Interviewer: The target is a type II toxin-antitoxin system VapC family toxin from Deinococci.

Target sequence: MKVLLDTSTLVAAFLTGHPEHEPAFAWLEAILEGEHQGLVSTHTLAELYAVLTRIPSHPALTPDLALRLVEENLRTFTPIPLGPEDYWEALRRLTALGLGGGVVYDALIAQAALKGRADLLLTLNPKDFLRLGEDIAAKVHTPRGKPPT

Starting binder: MESLYTKLVKFLRKVMKRLGRDESEFEQAFAVGWLLLRQGKRGNVDEELLRQLKRILKENFGFTDEEIEKIMEIR

Predicted structure:
């Protein structure tokens, strides 16, 4: 399957103390082993780096180590670029639904899932995506247990 | 068959317990250990990254050279 991981899923996969770490990491590992095609929004790359450089670990992750962690764990992922037309499409989607505020960042991730023709959009926040239209809602999945083989 | 994740976590918890390290330190140990495991599976090893990862485990955490090599051999 083509599986897009949102920021919440990737953050959980990268943080061993996260309550949803194990099911999220199981998906990351399955993708790295070639069982699924991983997709990631280029926007999510930036968010992931921002989160990893701010986690309260001891010792803290240096910026260089955070970058290496992203690079190595996402080596087999296909990055889905978001250009100006993708931003305008995400905004039009939100205005048609009467939605605003911070949901725009979820709409950008959803746009990446459509552009990449993802079969699944994996998120720990399904309600944030279920409200973005039926085409998005049909793809929404929350990691639980082991990934399908 | 155990996943690479499970094998690594079991090994790291054993070593961290031996070293008397606090659970709060596990996050960094896992991040570095996982990168090191991935380097052991590459055909084209990044030598600078490898040296950095080994230095962190040895100097900051107190891993032995033998323990570091065992991480790279996880299959």
């Amino acid at each position: 399957m083509k599986v897009l991981l949102d920021t919440s899923t990737l953050v959980a996969a990268f943080l061993t103390g996260h309550p949803e770490h194990e099911p999220a990491f199981a998906w990351l590992e399955a993708i790295l082993e070639g069982e699924h095609q991983g997709l990631v929004s280029t926007h999510t790359l930036a968010e992931l780096y921002a989160v990893l450089t701010r986690i309260p670990s001891h010792p803290a992750l240096t910026p260089d180590l955070a970058l290496r962690l992203v690079e190595e764990n996402l080596r087999t992922f296909t990055p889905i670029p978001l250009g100006p037309e993708d931003y305008w499409e995400a905004l039009r989607r939100l205005t048609a639904l009467g939605l605003g505020g911070g949901v725009v960042y979820d709409a950008l991730i959803a746009q990446a899932a459509l552009k990449g023709r993802a079969d699944l959009l994996l998120t720990l926040n399904p309600k944030d995506f279920l409200r973005l239209g039926e085409d998005i809602a049909a793809k929404v999945h929350t990691p639980r247990g082991k990934p399908p083989t | 068959m155990e996943s690479l994740y499970t094998k690594l976590v079991k090994f790291l918890r054993k070593v961290m317990k031996r070293l008397g390290r606090d659970e709060s330190e596990f996050e960094q140990a896992f991040a570095v250990g996982w990168l090191l495991l991935r380097q052991g599976k590459r055909g084209n090893v990044d030598e600078e990254l490898l040296r950095q990862l080994k230095r962190i485990l040895k100097e900051n955490f107190g891993f032995t050279d033998e323990e570091i090599e065992k991480i790279m051999e996880i299959r």

Designer: All structures and effects here are model predictions, untested by experiment.

Interviewer: How does predicted affinity change with L49D, in the binder's third helix?

Designer: It holds steady. Leucine packs against target R68, whereas aspartate forms a salt bridge with it. Binder Q52 gains a hydrogen bond to R68, but binder D46 loses its bridge there and binder Q39 its bond to target E72. The changes may cancel, and the parent stays.

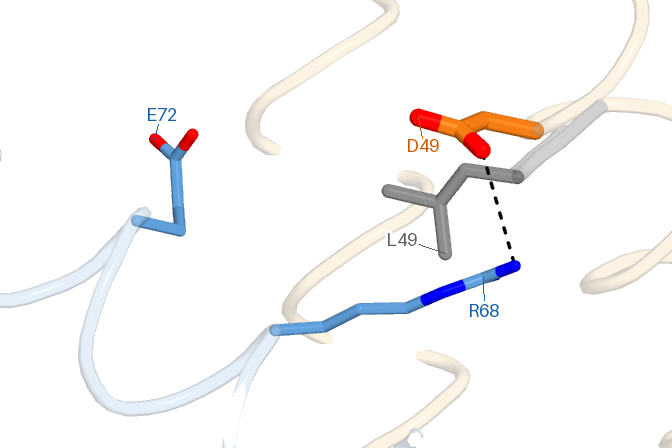
L49D with target R68 and E72, showing the old side chain in gray, the new in orange and target residues in blue. Here and below, any dashes link polar atoms that lie close in one sampled model; the text goes by what most predictions agree on, which may be fewer bonds.

Interviewer: What does Y5F, in the first helix, mean for binding?

Designer: Reduced binding is predicted. Tyrosine lies against target H21 and F25, hydrogen-bonds to H21 and makes a backbone hydrogen bond with target E29. Phenylalanine yields no reliable placement, suggesting that the hydroxyl matters.

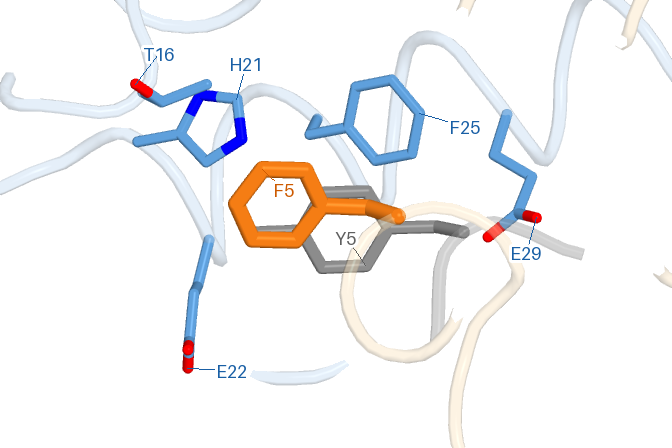
Y5F with target T16, H21, E22, F25 and E29.

Interviewer: Is F26Y, in the second helix, worth pursuing?

Designer: Not for binding, which is predicted to be unchanged. Phenylalanine rests on target T16, while tyrosine finds no lasting contact. Binder F30 leaves target F25, but new contacts from binder S3 and I56 may compensate.

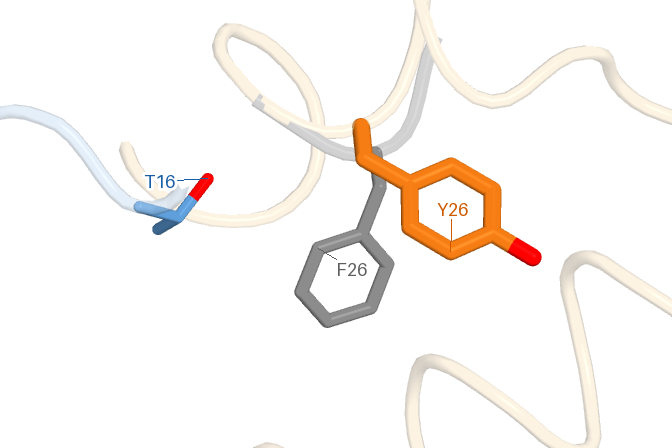
F26Y with target T16.

Interviewer: What happens to affinity with L35W, further along that helix?

Designer: Predicted affinity falls sharply. Leucine fits against target R68, L69 and E72. With tryptophan the binder cannot be placed confidently, perhaps because the rigid ring system fits poorly there.

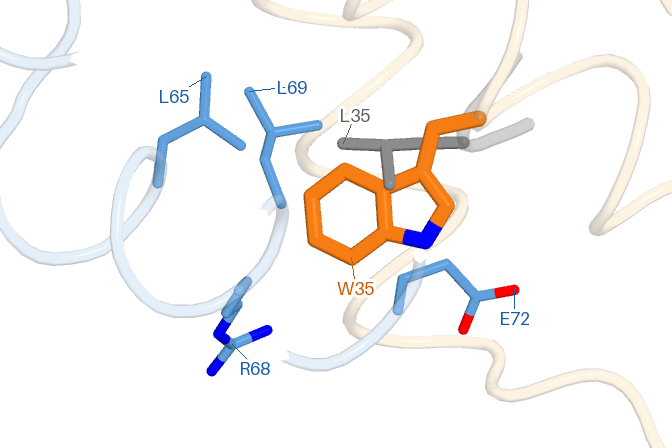
L35W with target L65, R68, L69 and E72.

Interviewer: Summarise the effect of E27Q, also in the second helix.

Designer: Binding is predicted to be greatly enhanced, and this variant becomes the parent. Glutamate hydrogen-bonds to target T16 and the backbone of T16 and G17. Glutamine keeps the T16 bonds and the packing on target L15 and S57, but trades G17 for the backbone of F14. Its amide can donate hydrogen bonds as well as accept them, which probably suits this loop better than a charge. Binder Y5, Q28 and F30 also gain contacts.

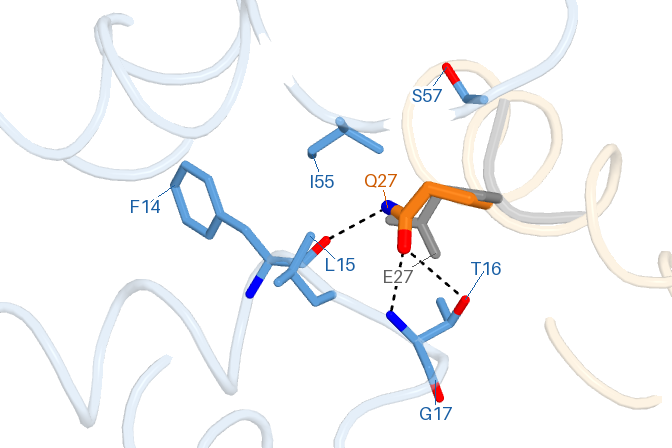
E27Q with target F14, L15, T16, G17, I55 and S57.

Interviewer: Does W34H, in the same helix, merit pursuing?

Designer: No, it is predicted to bind much worse. Tryptophan covers target F25 and E29 and hydrogen-bonds to N73. Histidine gives no dependable complex; its smaller ring may be unable to span those residues.

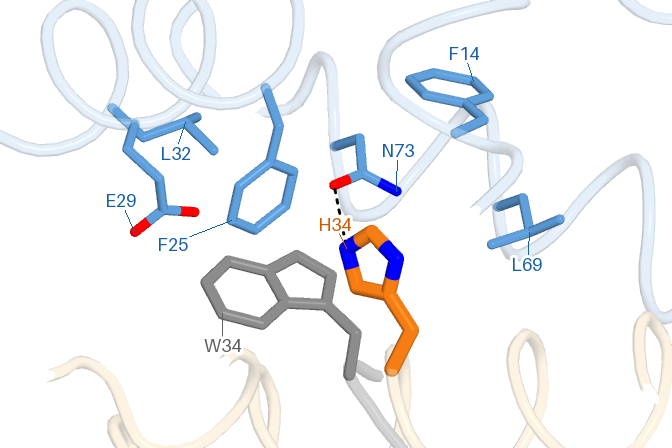
W34H with target F14, F25, E29, L32, L69 and N73.

Interviewer: How does affinity respond to Y5F in this new parent?

Designer: The prediction drops steeply. Tyrosine now packs on target E22 as well, and phenylalanine again leaves the binding mode uncertain. The hydroxyl, presumably bonding to target H21, seems important in both backgrounds.

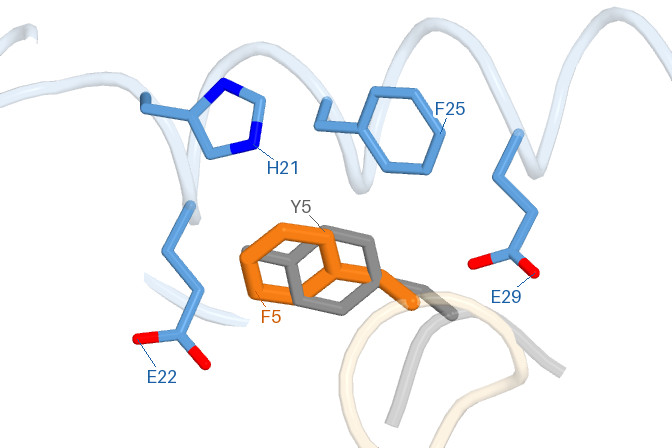
Y5F with target H21, E22, F25 and E29.

Interviewer: What is the consequence of L35H?

Designer: Weaker predicted binding. Histidine touches target R68, L69 and E72 just as leucine does, but binder D46 loses its bridge to R68 and binder Q27 its packing on target S57. Taken with tryptophan, this suggests an aliphatic side chain fits better than a ring.

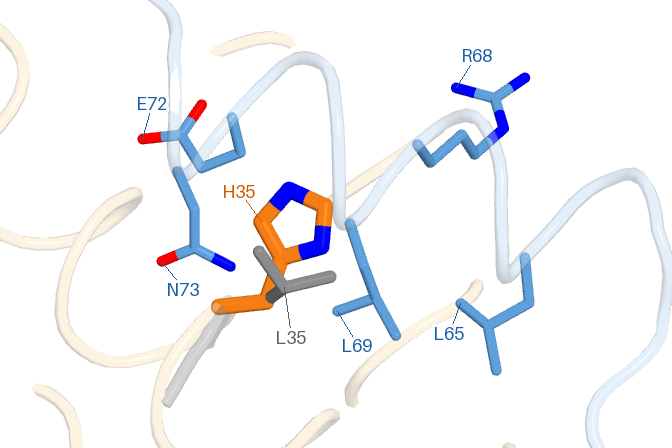
L35H with target L65, R68, L69, E72 and N73.

Interviewer: Is Q27L worth taking further?

Designer: No, modelled binding is far worse. Leucine packs against target L15 and I55 but cannot make glutamine's hydrogen bonds to F14 and T16. Binder E25 and Q28 lose contacts too. Hydrophobic packing apparently cannot replace the amide's bonds.

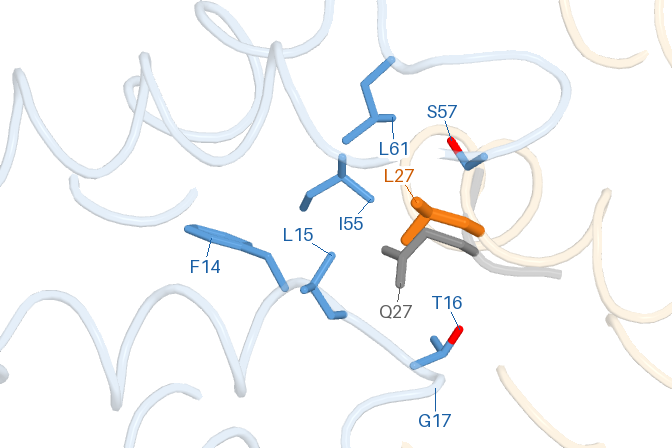
Q27L with target F14, L15, T16, G17, I55, S57 and L61.

Interviewer: Describe the affinity change with Y5Q.

Designer: A large fall is predicted. Glutamine keeps a hydrogen bond to target H21 and touches F25, but the packing on H21 and E22 goes, as does the backbone bond with E29. The ring seems to matter alongside the hydroxyl.

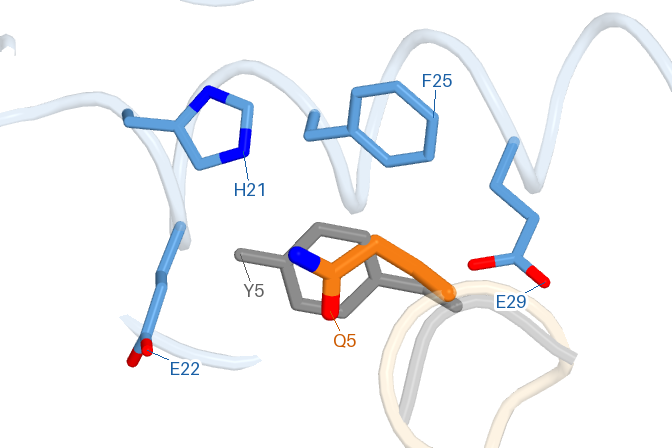
Y5Q with target H21, E22, F25 and E29.

Interviewer: What does D46Q, in the loop before the third helix, do to binding?

Designer: Predicted binding is unaltered. Aspartate pairs with target R68 but sits near the like charge of E72, while glutamine makes no persistent contact. Losing attraction and repulsion together may even out.

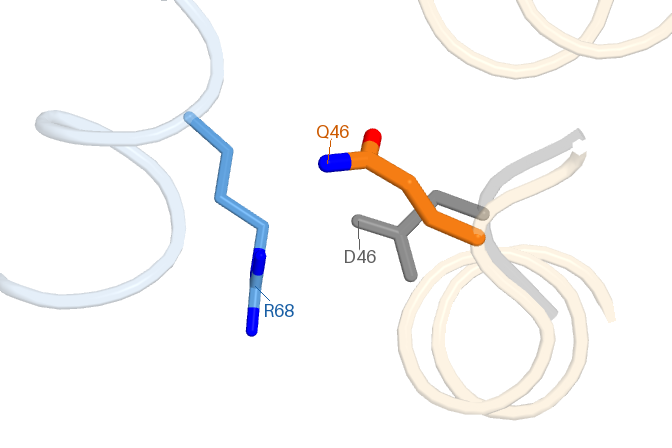
D46Q with target R68.

Interviewer: Is Q28T, in the second helix, worth pursuing?

Designer: Yes, it is predicted to bind better and becomes the parent. Like glutamine, threonine hydrogen-bonds to the backbone of target P59 and packs on P59 and L61. It adds a hydrogen bond to target S57, so a short side chain with a hydroxyl appears to suit this loop.

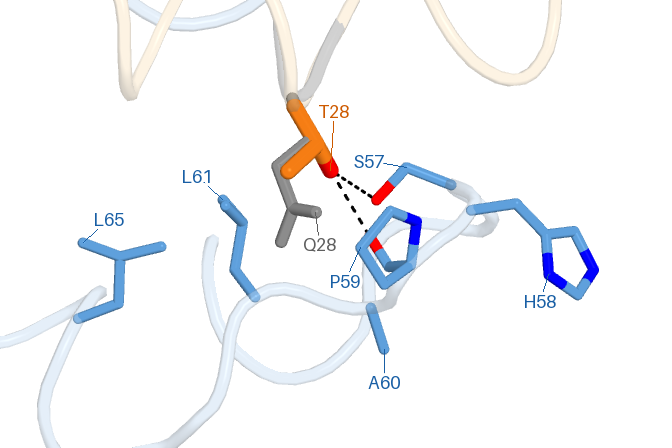
Q28T with target S57, H58, P59, A60, L61 and L65.

Interviewer: Where does affinity go with F26I?

Designer: Down, in the prediction. Isoleucine only grazes target T16, where phenylalanine packs. Yet tyrosine loses that contact without penalty, so the contacts don't explain this. An aromatic ring may serve the binder's own structure.

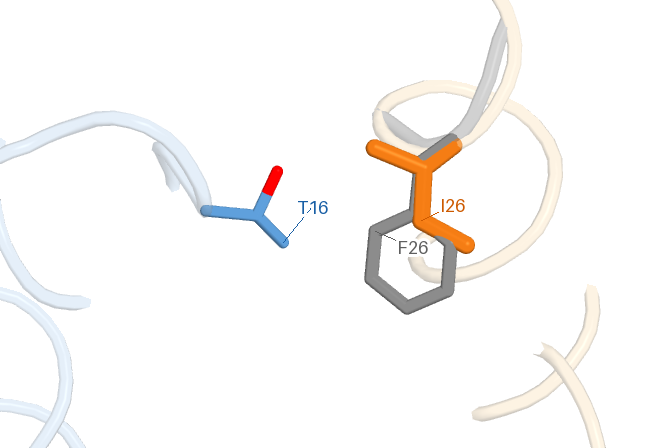
F26I with target T16.

Interviewer: Sum up A31L, in the middle of the second helix.

Designer: Enhanced binding is predicted, making this the new parent. Alanine touches only target L69, whereas leucine also reaches F14 and L61, probably filling a hydrophobic hollow. That seems to outweigh binder T28 leaving L61 and binder Q52 losing a hydrogen bond to target D64.

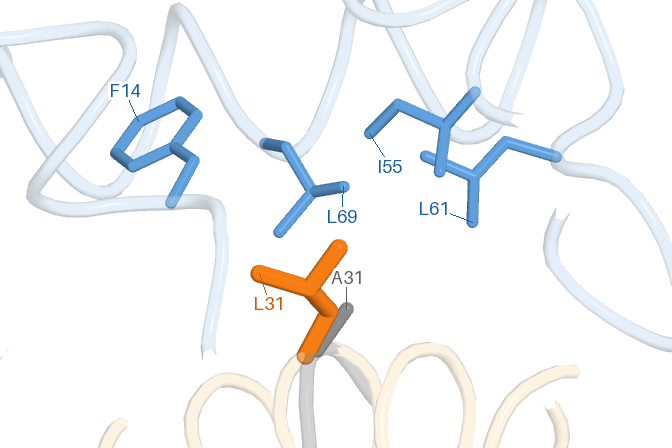
A31L with target F14, I55, L61 and L69.

Interviewer: Is there a case for L49F?

Designer: Not on predicted binding, which stays level. Phenylalanine keeps leucine's packing on target R68 and extends to L65, with no evident benefit.

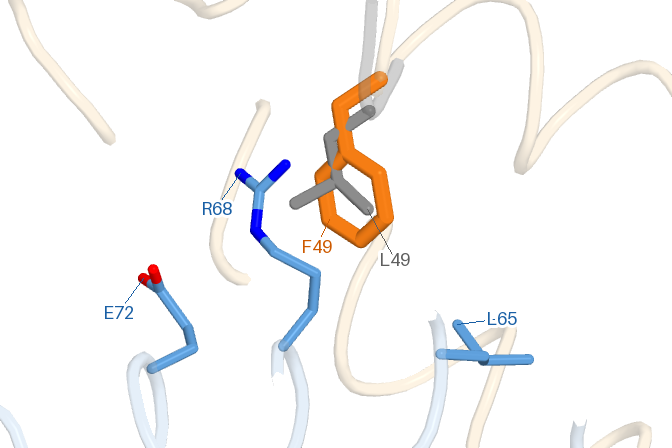
L49F with target L65, R68 and E72.

Interviewer: How does affinity move with I56L, in the third helix?

Designer: It holds steady in the model. Both side chains merely brush target L65, so the difference in branching probably has little to act on.

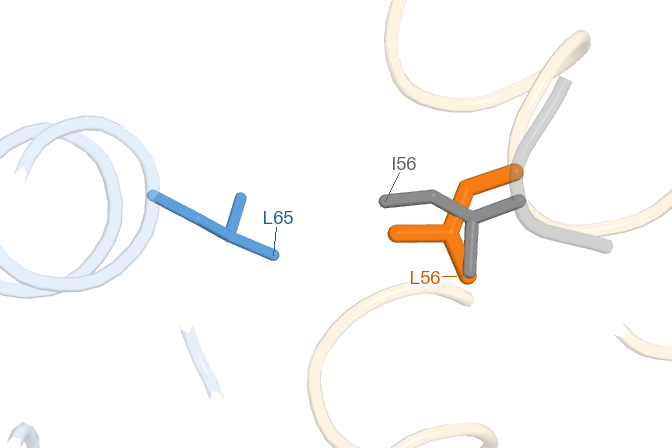
I56L with target L65.

Interviewer: What follows for binding from F30S, in the second helix?

Designer: Essentially no predicted change. Phenylalanine packs on target T16, H21 and F25, while serine hardly reaches T16. Binder Y5 also leaves target E22, though binder S3 gains a hydrogen bond to target E29. The contacts don't explain why so much packing is dispensable.

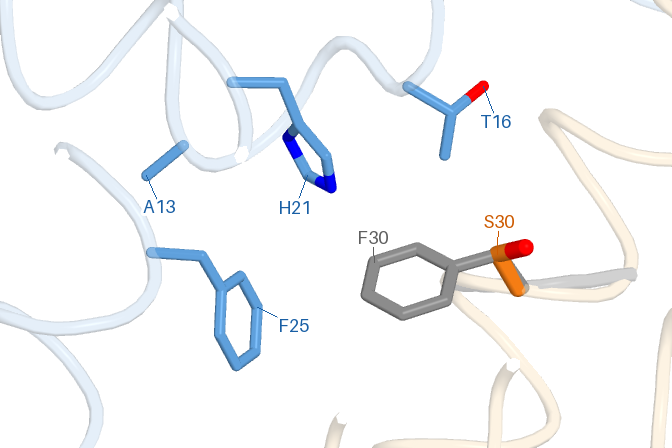
F30S with target A13, T16, H21 and F25.

Interviewer: Is L49K worth following up?

Designer: Not for binding; the prediction is about the same. Lysine still packs on target R68 and adds a backbone hydrogen bond with it. Binder D46 loses its bridge, while binder R38 and Q39 gain polar contacts. With acidic, aromatic and basic replacements all tolerated, this position appears permissive.

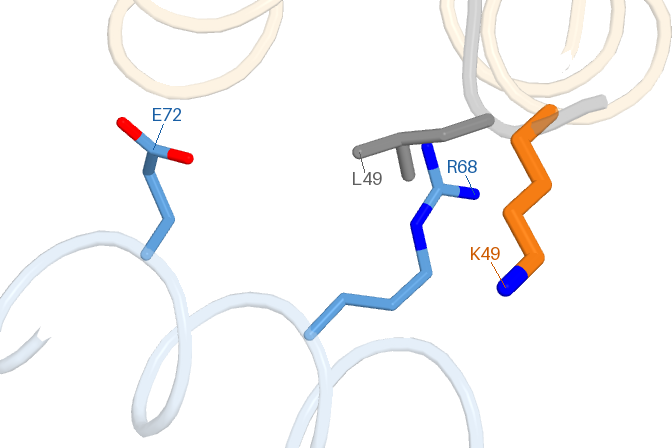
L49K with target R68 and E72.

Interviewer: What does Y5T do to affinity?

Designer: Predicted affinity falls a long way. Like glutamine, threonine keeps the bond to target H21 and contact with F25, but loses the wider packing and the backbone bond with E29. A hydroxyl without the ring seems insufficient.

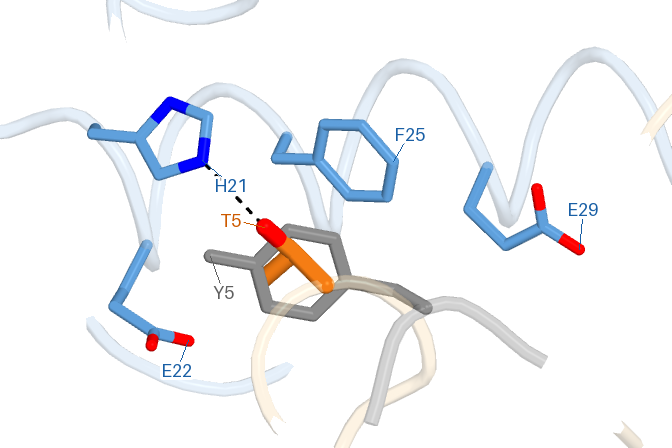
Y5T with target H21, E22, F25 and E29.

Interviewer: Which design is best overall?

Designer: The one carrying E27Q, Q28T and A31L. It is predicted to bind far better than the start, with a confidently modelled interface.

Final binder: MESLYTKLVKFLRKVMKRLGRDESEFQTAFLVGWLLLRQGKRGNVDEELLRQLKRILKENFGFTDEEIEKIMEIR

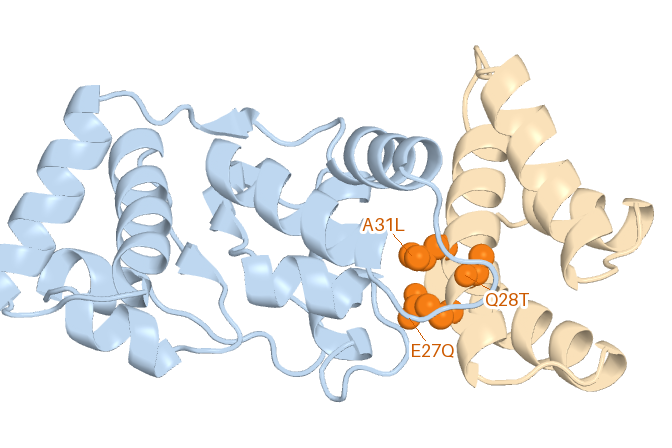
The final complex, with the target pale blue, the binder pale orange and side chains that differ from the start as orange spheres.

Interviewer: What does this target want from a binder?

Designer: The predictions favor a second helix that pairs polar groups with the target's loops and hydrophobic ones with its helices. That means a neutral amide at binder position 27 for target F14 and T16, threonine at 28 for S57 and P59, and leucine at 31 for F14, L61 and L69. They also favor keeping binder W34 across target F25 and E29, binder L35 against target L69 and E72, and an aromatic ring at 26. In the first helix, Y5 appears to need both ring and hydroxyl for the patch around target H21.

They argue against glutamate or leucine at 27, histidine at 34, tryptophan or histidine at 35, isoleucine at 26 and replacing Y5. Binder positions 30, 46, 49 and 56 tolerate the mutations tried, and extra contacts around target R68 bring no predicted gain.